The target is a cryptochrome/photolyase family protein from an unclassified Exiguobacterium.

Target sequence: MRSFWIFGNQLSHELELFNHIEEDDVIVMIEATSRSTWRPYHKQKLVLIFSAMRHFAEELREKGYTVDYHEADSFQDAWDDHFKRYEPEATHYTAVTDVAMEKKLRQFGKKYKLVEHSDVPLFYQIRREYSHF

Starting binder sequence: MSEELLELIKKEAKNLEEEFNKVEESGKGNIEFYQRIADDAEILYYFYVKREKNPEIKKELTIMFFKVFALLEKKLQ

The two are predicted to dock like this:
Amino acid sequence: MRSFWIFGNQLSHELELFNHIEEDDVIVMIEATSRSTWRPYHKQKLVLIFSAMRHFAEELREKGYTVDYHEADSFQDAWDDHFKRYEPEATHYTAVTDVAMEKKLRQFGKKYKLVEHSDVPLFYQIRREYSHF
Amino acid sequence: MSEELLELIKKEAKNLEEEFNKVEESGKGNIEFYQRIADDAEILYYFYVKREKNPEIKKELTIMFFKVFALLEKKLQ
């Protein structure tokens, strides 16, 4: 069985990634909480972001997907729990443009097998929508 | 969306613009700070704004978020 990691900025049912998900595969979503210096100013924003992620996970479950949803301090802690439970043969994800996430994925790839999928980045989709106005 | 949610999303679009301006004023604008603001803007836009069924609400919020994206585009090429 394989794991499919969906990031918080990829909350779309139209991701190409979904075409590869089979019945015994598991979607993993990670709500990483941190003690950043921005915490007091981001509380309401974080509520909205986490609500979006949780609602999307519910939509996926209603479609029949298995979703392992984590609320964790770090991505590493959540992933270690996920791996212990499911022991996936590989972890599939949609490519990101975020430097910090790319760095984390490279470090994660030293320990686990990763399979990157390409898709049209959300930023380019938003830009195209704006330019057609 | 509900009137309560609409006001929250409007507020967060303004807050994202303010966060951008604070990073600019600090002189500490590295790519990770701008990408974090973009990530938050993308999540809120894609999930709440793009899904909105009411075309007048969707248009209003789209304009607000596209302001934020225009600022970020200059930093995130």

All structures here are computed, and every binding outcome is a prediction drawn from them rather than a measurement.

The first candidate carries p.Leu8Glu+p.Ile9Lys+p.Tyr48Asp. Binder Leu8 packs on target Gln44, Ile9 on target Leu48, and Tyr48 on target Leu48 and Ala52, with a hydrogen bond to the Leu48 backbone. Were the binder to take on these edits, the predicted result would be a large loss of binding. No reliable pose emerges, probably because charges replace side chains covering a largely nonpolar patch.

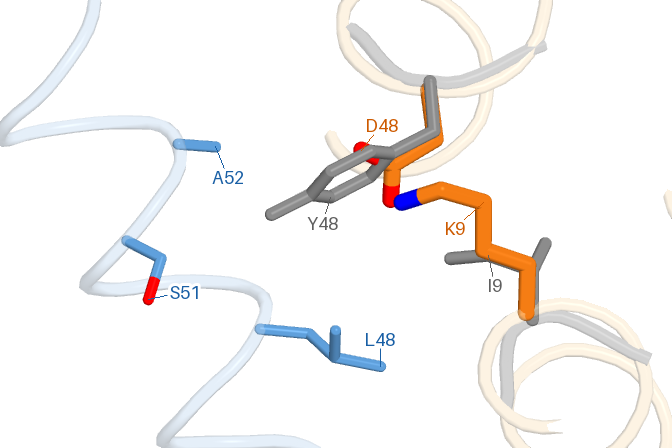
Edits p.Tyr48Asp and p.Ile9Lys, overlaid on the earlier pose near target Leu48, Ser51 and Ala52, with old side chains gray, new ones orange and target residues blue. These views use one predicted model apiece and draw its polar contacts as dashes; the description keeps to bonds found in a majority of the models.

In p.Phe33Met+p.Asp40Trp+p.Tyr46Ser, the original Phe33 touches target Trp38, Asp40 forms a salt bridge with target Lys45, and Tyr46 contacts target Leu11, Ser12 and Leu122. With these edits, the modelled binder holds the target less firmly. Trp40 packs on target Lys45, Leu48 and Ile49 but cannot pair charges, Met33 makes no stable contact, and Ser46 reaches only target Leu122. Any of these losses could contribute.

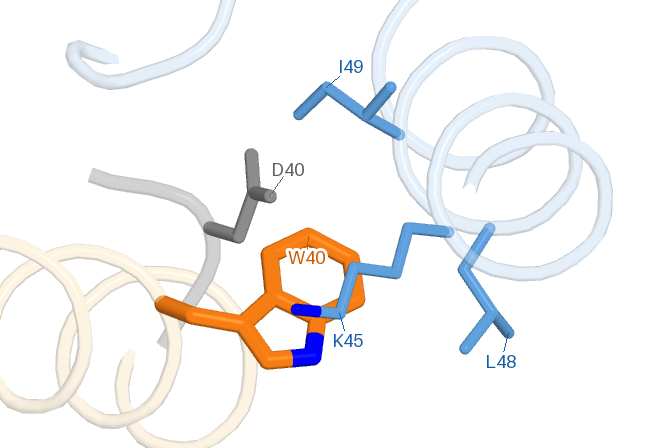
Edit p.Asp40Trp with target Lys45, Leu48 and Ile49.

The edits p.Asp39Arg+p.Tyr45Ile+p.Lys50Asn replace residues that hydrogen-bond to target Asn9 (Asp39) and engage target Glu129 (Tyr45 and Lys50). With them installed, the binder is expected to prove far inferior. Arg39 gains a salt bridge to target Asp98, but the polar links to Asn9 and Glu129 disappear, which may outweigh it.

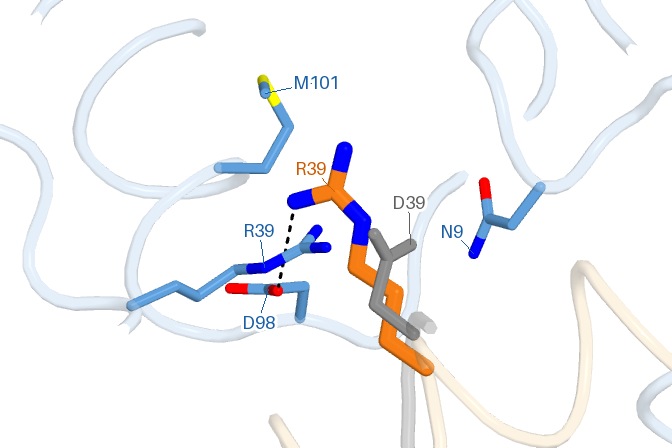
Edit p.Asp39Arg with target Asn9 and Asp98.

Candidate p.Tyr45Arg+p.Arg51Ser removes the Tyr45 hydrogen bond to target Glu129 and the Arg51 salt bridge to target Glu59. The binder bearing it is predicted to stick worse than the working design, still the starting sequence. The pose shifts, Arg45 bonds to the backbone of target Leu11, and Ser51 has no lasting partner. The lost links may help hold the binder in position.

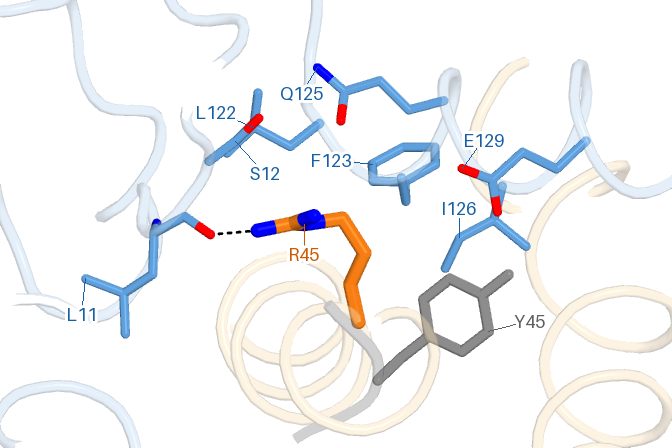
Edit p.Tyr45Arg with target Leu11, Leu122, Phe123, Ile126 and Glu129.

In p.Glu12Arg+p.Phe69Val, the outgoing Glu12 lies against target Lys45 and Leu48, and Phe69 against target Ile126. Adopting both would bring a large computed loss of binding. Arg12 contacts target Tyr41 and Leu48, while Val69 touches target Phe123 and Ile126. Binder Glu19 and Lys50 lose their original salt bridges. Added positive charge near target Lys45 is one plausible cause.

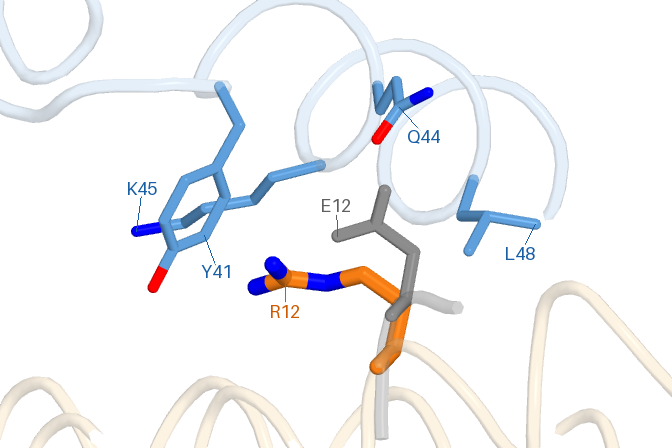
Edit p.Glu12Arg with target Tyr41, Lys45 and Leu48.

The single edit p.Asp39Ser alters a residue that packs on and hydrogen-bonds to target Asn9. With it, the binder is predicted to hold the target more firmly, and this becomes the working design. Ser39 only grazes Asn9, so direct contacts do not explain the gain. Removing a negative charge near target Asp98 may help.

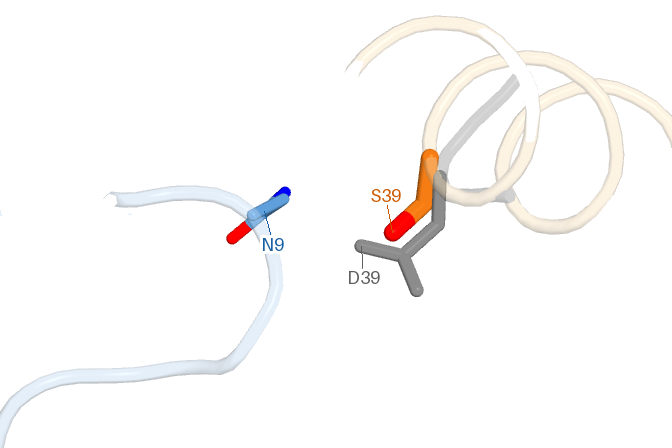
Edit p.Asp39Ser with target Asn9.

Next is p.Glu12Ile+p.Phe66Tyr. Binder Glu12 now hydrogen-bonds to target His42 while packing on Lys45 and Leu48, and binder Phe66 rests on target Glu129, Tyr130 and Phe133. With both installed, the binder should prove equivalent in the model, so neither is kept. Ile12 retains the packing without the hydrogen bond, while Tyr66 adds one to target Glu129. The effects may be small or may cancel.

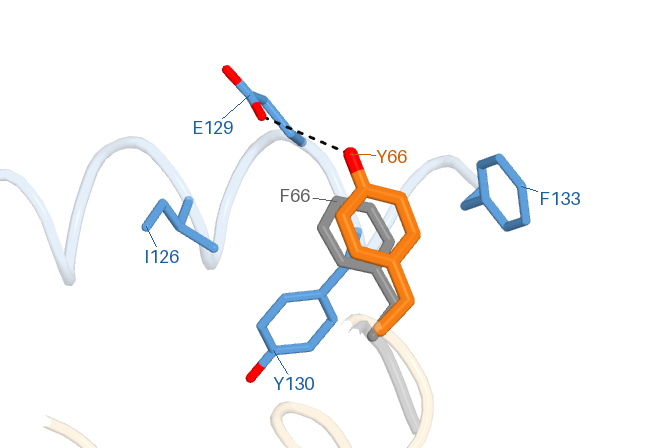
Edit p.Phe66Tyr with target Glu129, Tyr130 and Phe133.

Candidate p.Ile9Met+p.Glu19Arg+p.Phe69Tyr changes the residues touching target Leu48, Lys45 and the Phe123/Ile126 pair, respectively. The binder bearing these edits is expected to stick worse than the working design. Tyr69 additionally reaches target Arg127, but Met9 scarcely meets Leu48, and Arg19 puts a positive charge beside target Lys45. Trading that salt bridge for repulsion is a likely contributor.

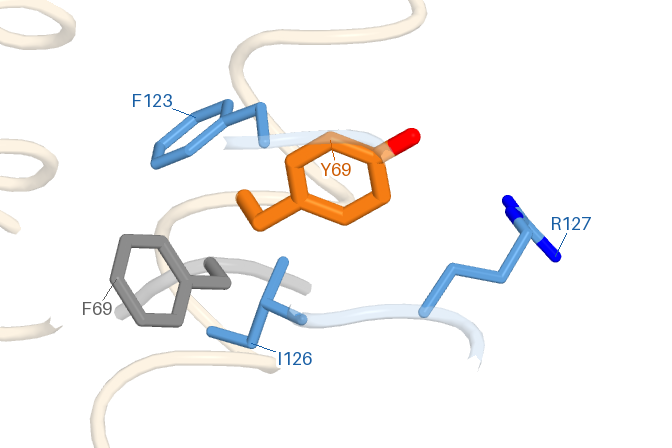
Edit p.Phe69Tyr with target Phe123, Ile126 and Arg127.

In p.Glu12Gln+p.Lys28Glu+p.Glu42Gln, Glu12 starts against target His42, Lys45 and Leu48, Lys28 sits in a loop without a stable partner, and Glu42 lies on target Phe123 and Ile126. Taking on all three would improve predicted binding, and they enter the working design. Gln12 keeps its packing and Glu28 stays unengaged, while Gln42 hydrogen-bonds to the backbones of target Asn9 and Phe123. A neutral amide plausibly suits these nonpolar surroundings better than a carboxylate, though its contribution is not isolated.

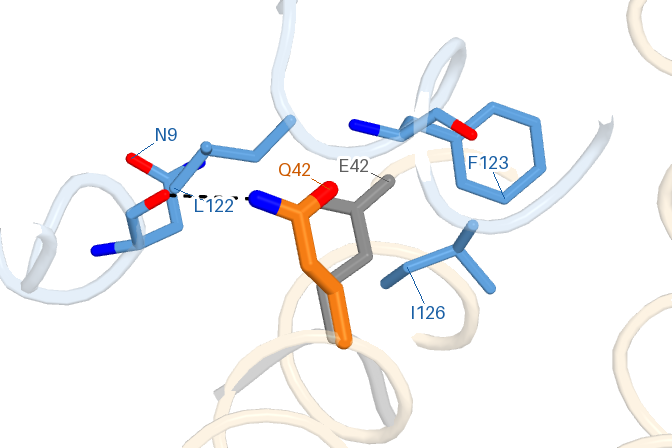
Edit p.Glu42Gln with target Asn9, Leu122, Phe123 and Ile126.

The edit p.Glu73Lys reverses the charge of a residue salt-bridged to target Arg127. With it, the modelled binder holds the target about as firmly, and the working design stands. Lys73 sits near Arg127 despite their like charges, suggesting that this salt bridge contributes little.

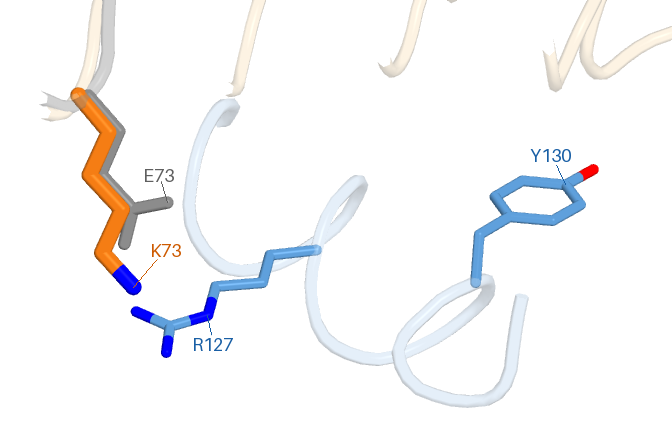
Edit p.Glu73Lys with target Arg127 and Tyr130.

Candidate p.Tyr46Ile+p.Glu73Thr replaces Tyr46, which now touches only target Ser12, and the same Glu73. With these edits installed, the binder is predicted to prove superior, and both are carried forward. Ile46 packs on target Leu122 and Ile126, and Thr73 rests on target Arg127. Since position 73 tolerates charge reversal, the better hydrophobic fit at 46 is the likelier, though unproven, explanation.

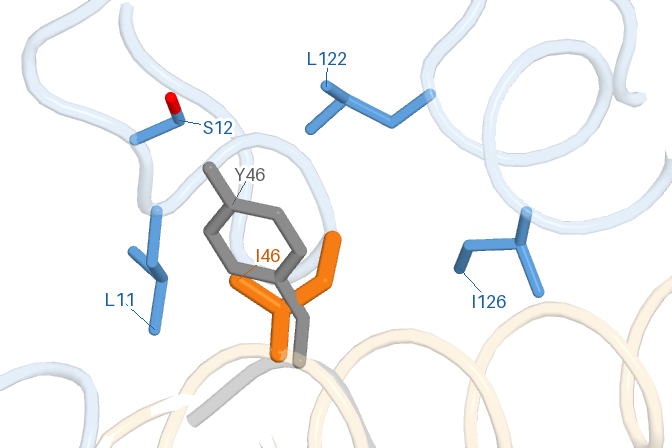
Edit p.Tyr46Ile with target Ser12, Leu122 and Ile126.

The edit p.Phe47Tyr adds a hydroxyl to a ring lying on target Ala52 and His55. The binder bearing it is computed to stick about as well as the working design, which keeps Phe47. Tyr47 preserves the packing and hydrogen-bonds to target Glu59, a gain perhaps offset by the cost of shedding water.

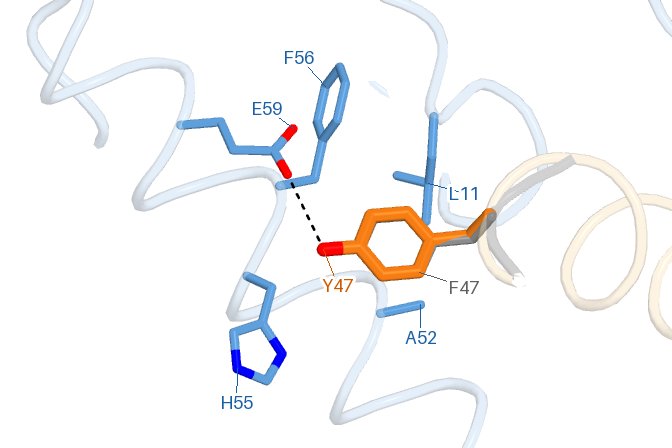
Edit p.Phe47Tyr with target Ala52, His55 and Glu59.

In p.Ser39Asn+p.Phe66Leu, Ser39 by now hydrogen-bonds to target Asn9, and Phe66 covers target Glu129, Tyr130 and Phe133. Were the binder to take on both, predicted binding would be essentially unchanged, and neither is retained. Asn39 keeps the bond and adds packing, Leu66 touches only Tyr130, and binder Gln42 trades its backbone bonds for one to the side chain of target Asn9. These positions appear to have some latitude.

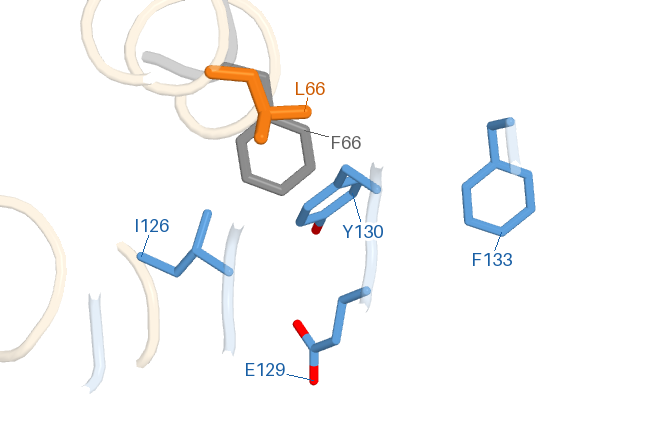
Edit p.Phe66Leu with target Glu129, Tyr130 and Phe133.

Candidate p.Ser39Asn+p.Phe47Leu again replaces the serine bonded to target Asn9, this time together with the ring on target Ala52 and His55. With this pair, the binder is expected to hold the target far less firmly. Asn39 bonds to target Asn9 and Asp98, while Leu47 touches target Leu11 and Ala52 but loses His55. Because Asn39 is tolerated in the preceding candidate, suspicion falls on the missing aromatic ring.

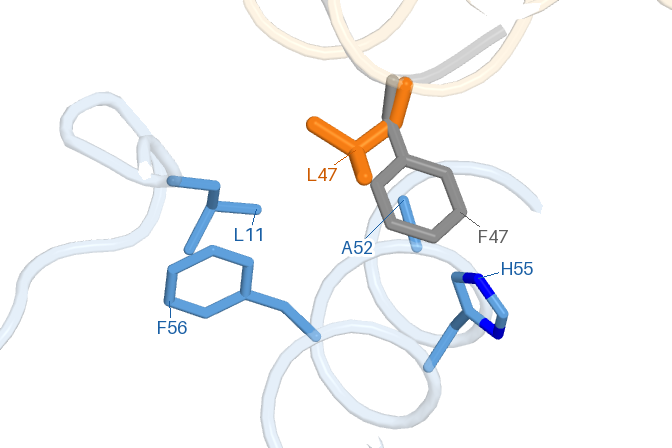
Edit p.Phe47Leu with target Leu11, Ala52 and His55.

In p.Lys11Met+p.Gln12Tyr+p.Leu76Ala, Lys11 initially hydrogen-bonds to target Gln44, Gln12 packs on target Lys45 and Leu48, and Leu76 has no stable target contact. With these installed, the binder proves far inferior in the prediction. Met11 packs on target Gln44, Tyr12 spreads across target Tyr41, Gln44, Lys45 and Leu48, and Ala76 remains unengaged. Binder Glu19 loses its salt bridge to Lys45, possibly through crowding by the tyrosine.

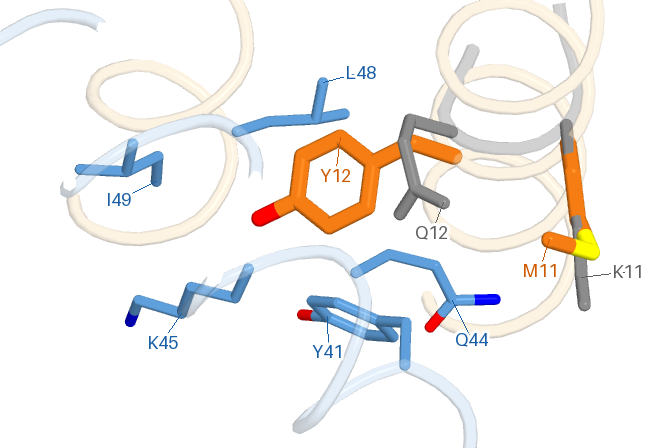
Edits p.Gln12Tyr and p.Lys11Met with target Tyr41, Gln44, Lys45 and Leu48.

Candidate p.Glu19Arg+p.Tyr48Phe alters Glu19, which pairs with target Lys45, and Tyr48, whose hydroxyl bonds to the backbone of target Leu48. The binder bearing both is predicted to stick far worse than the working design. Phe48 still packs on target Leu48 and Ala52 but lacks the hydrogen bond, and Arg19 again faces a like charge. Both changes probably cost something, though their shares cannot be separated.

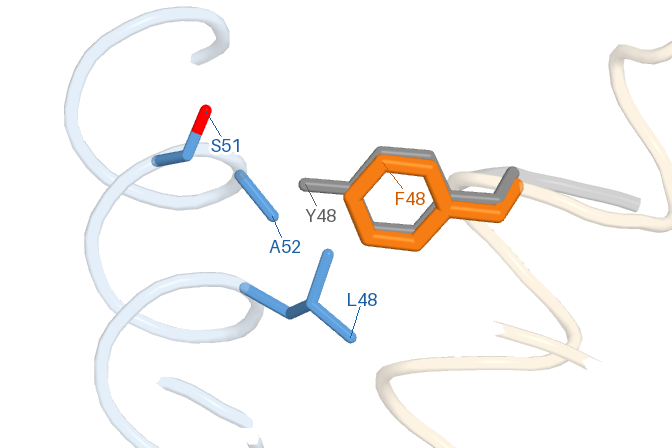
Edit p.Tyr48Phe with target Leu48, Ser51 and Ala52.

The edit p.Arg51Tyr replaces the loop residue that forms a salt bridge with target Glu59. Adopting it would cause a large loss of computed binding. Tyr51 finds no stable partner, and binder Ser39, Tyr48 and Lys50 also lose contacts. Together with the earlier serine candidate, this suggests that Arg51 anchors the wider interface.

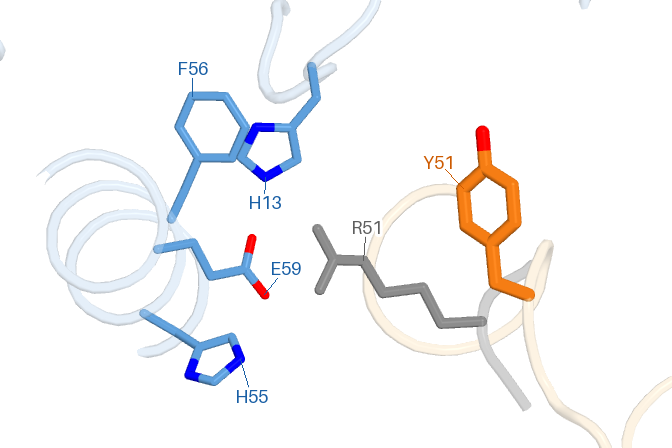
Edit p.Arg51Tyr with target His55 and Glu59.

The edit p.Lys11Gln changes the residue hydrogen-bonded to target Gln44. With it, the binder is predicted to hold the target about as firmly, and Lys11 stays. Gln11 makes no lasting contact, while binder Lys22 gains a hydrogen bond to target Tyr41. The original bond appears dispensable or easily replaced.

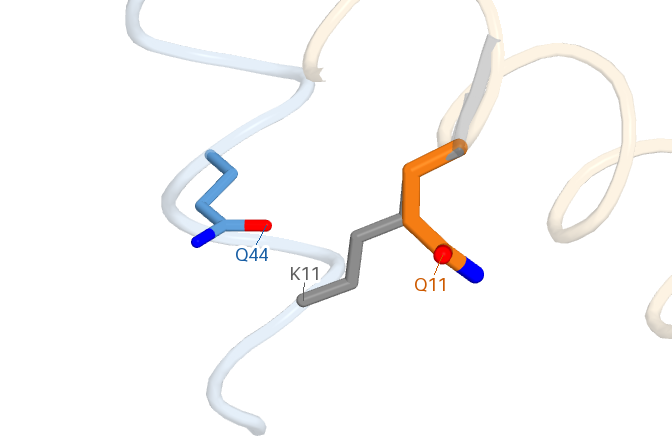
Edit p.Lys11Gln with target Gln44.

The best design overall carries p.Glu12Gln+p.Lys28Glu+p.Asp39Ser+p.Glu42Gln+p.Tyr46Ile+p.Glu73Thr. Its modelled interface is confident, and its predicted binding is far better than that of the starting binder.

Final binder sequence: MSEELLELIKKQAKNLEEEFNKVEESGEGNIEFYQRIASDAQILYIFYVKREKNPEIKKELTIMFFKVFALLTKKLQ

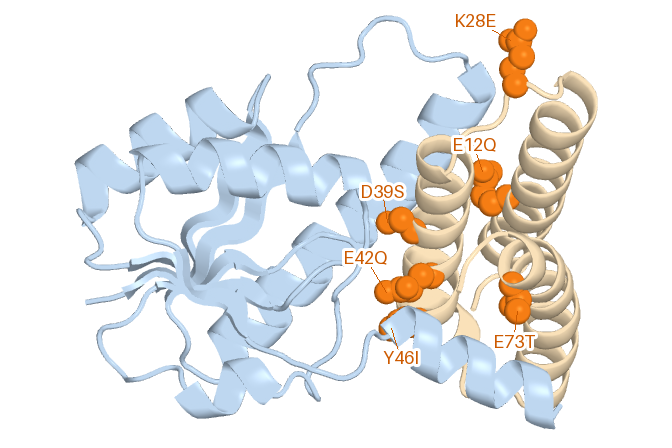
The final complex, with the target pale blue, the binder pale orange and side chains that differ from the start as orange spheres.

The predictions favor a binder whose second helix lays nonpolar side chains along the target and whose charges complement the target's own. The clearest single requirement is binder Arg51 opposite target Glu59. Evidence from combined edits supports an aromatic ring at binder position 47 against target Ala52 and His55, Tyr48 and nonpolar residues at 8 and 9 around target Leu48, acidic residues at 19 and 40 beside target Lys45, and Tyr45 and Lys50 facing target Glu129.

Near target Asn9, the predictions favor a small, neutral polar residue at binder position 39 and glutamine at 42, with isoleucine at 46 against target Leu122 and Ile126. Binder positions 11, 66 and 73 appear more permissive. The changes to avoid are charges on the target's Leu48 patch, positive residues near its Lys45, long or bulky side chains at binder position 12, and removal of the partner for target Glu59. Extra contacts alone do not reliably improve predicted binding.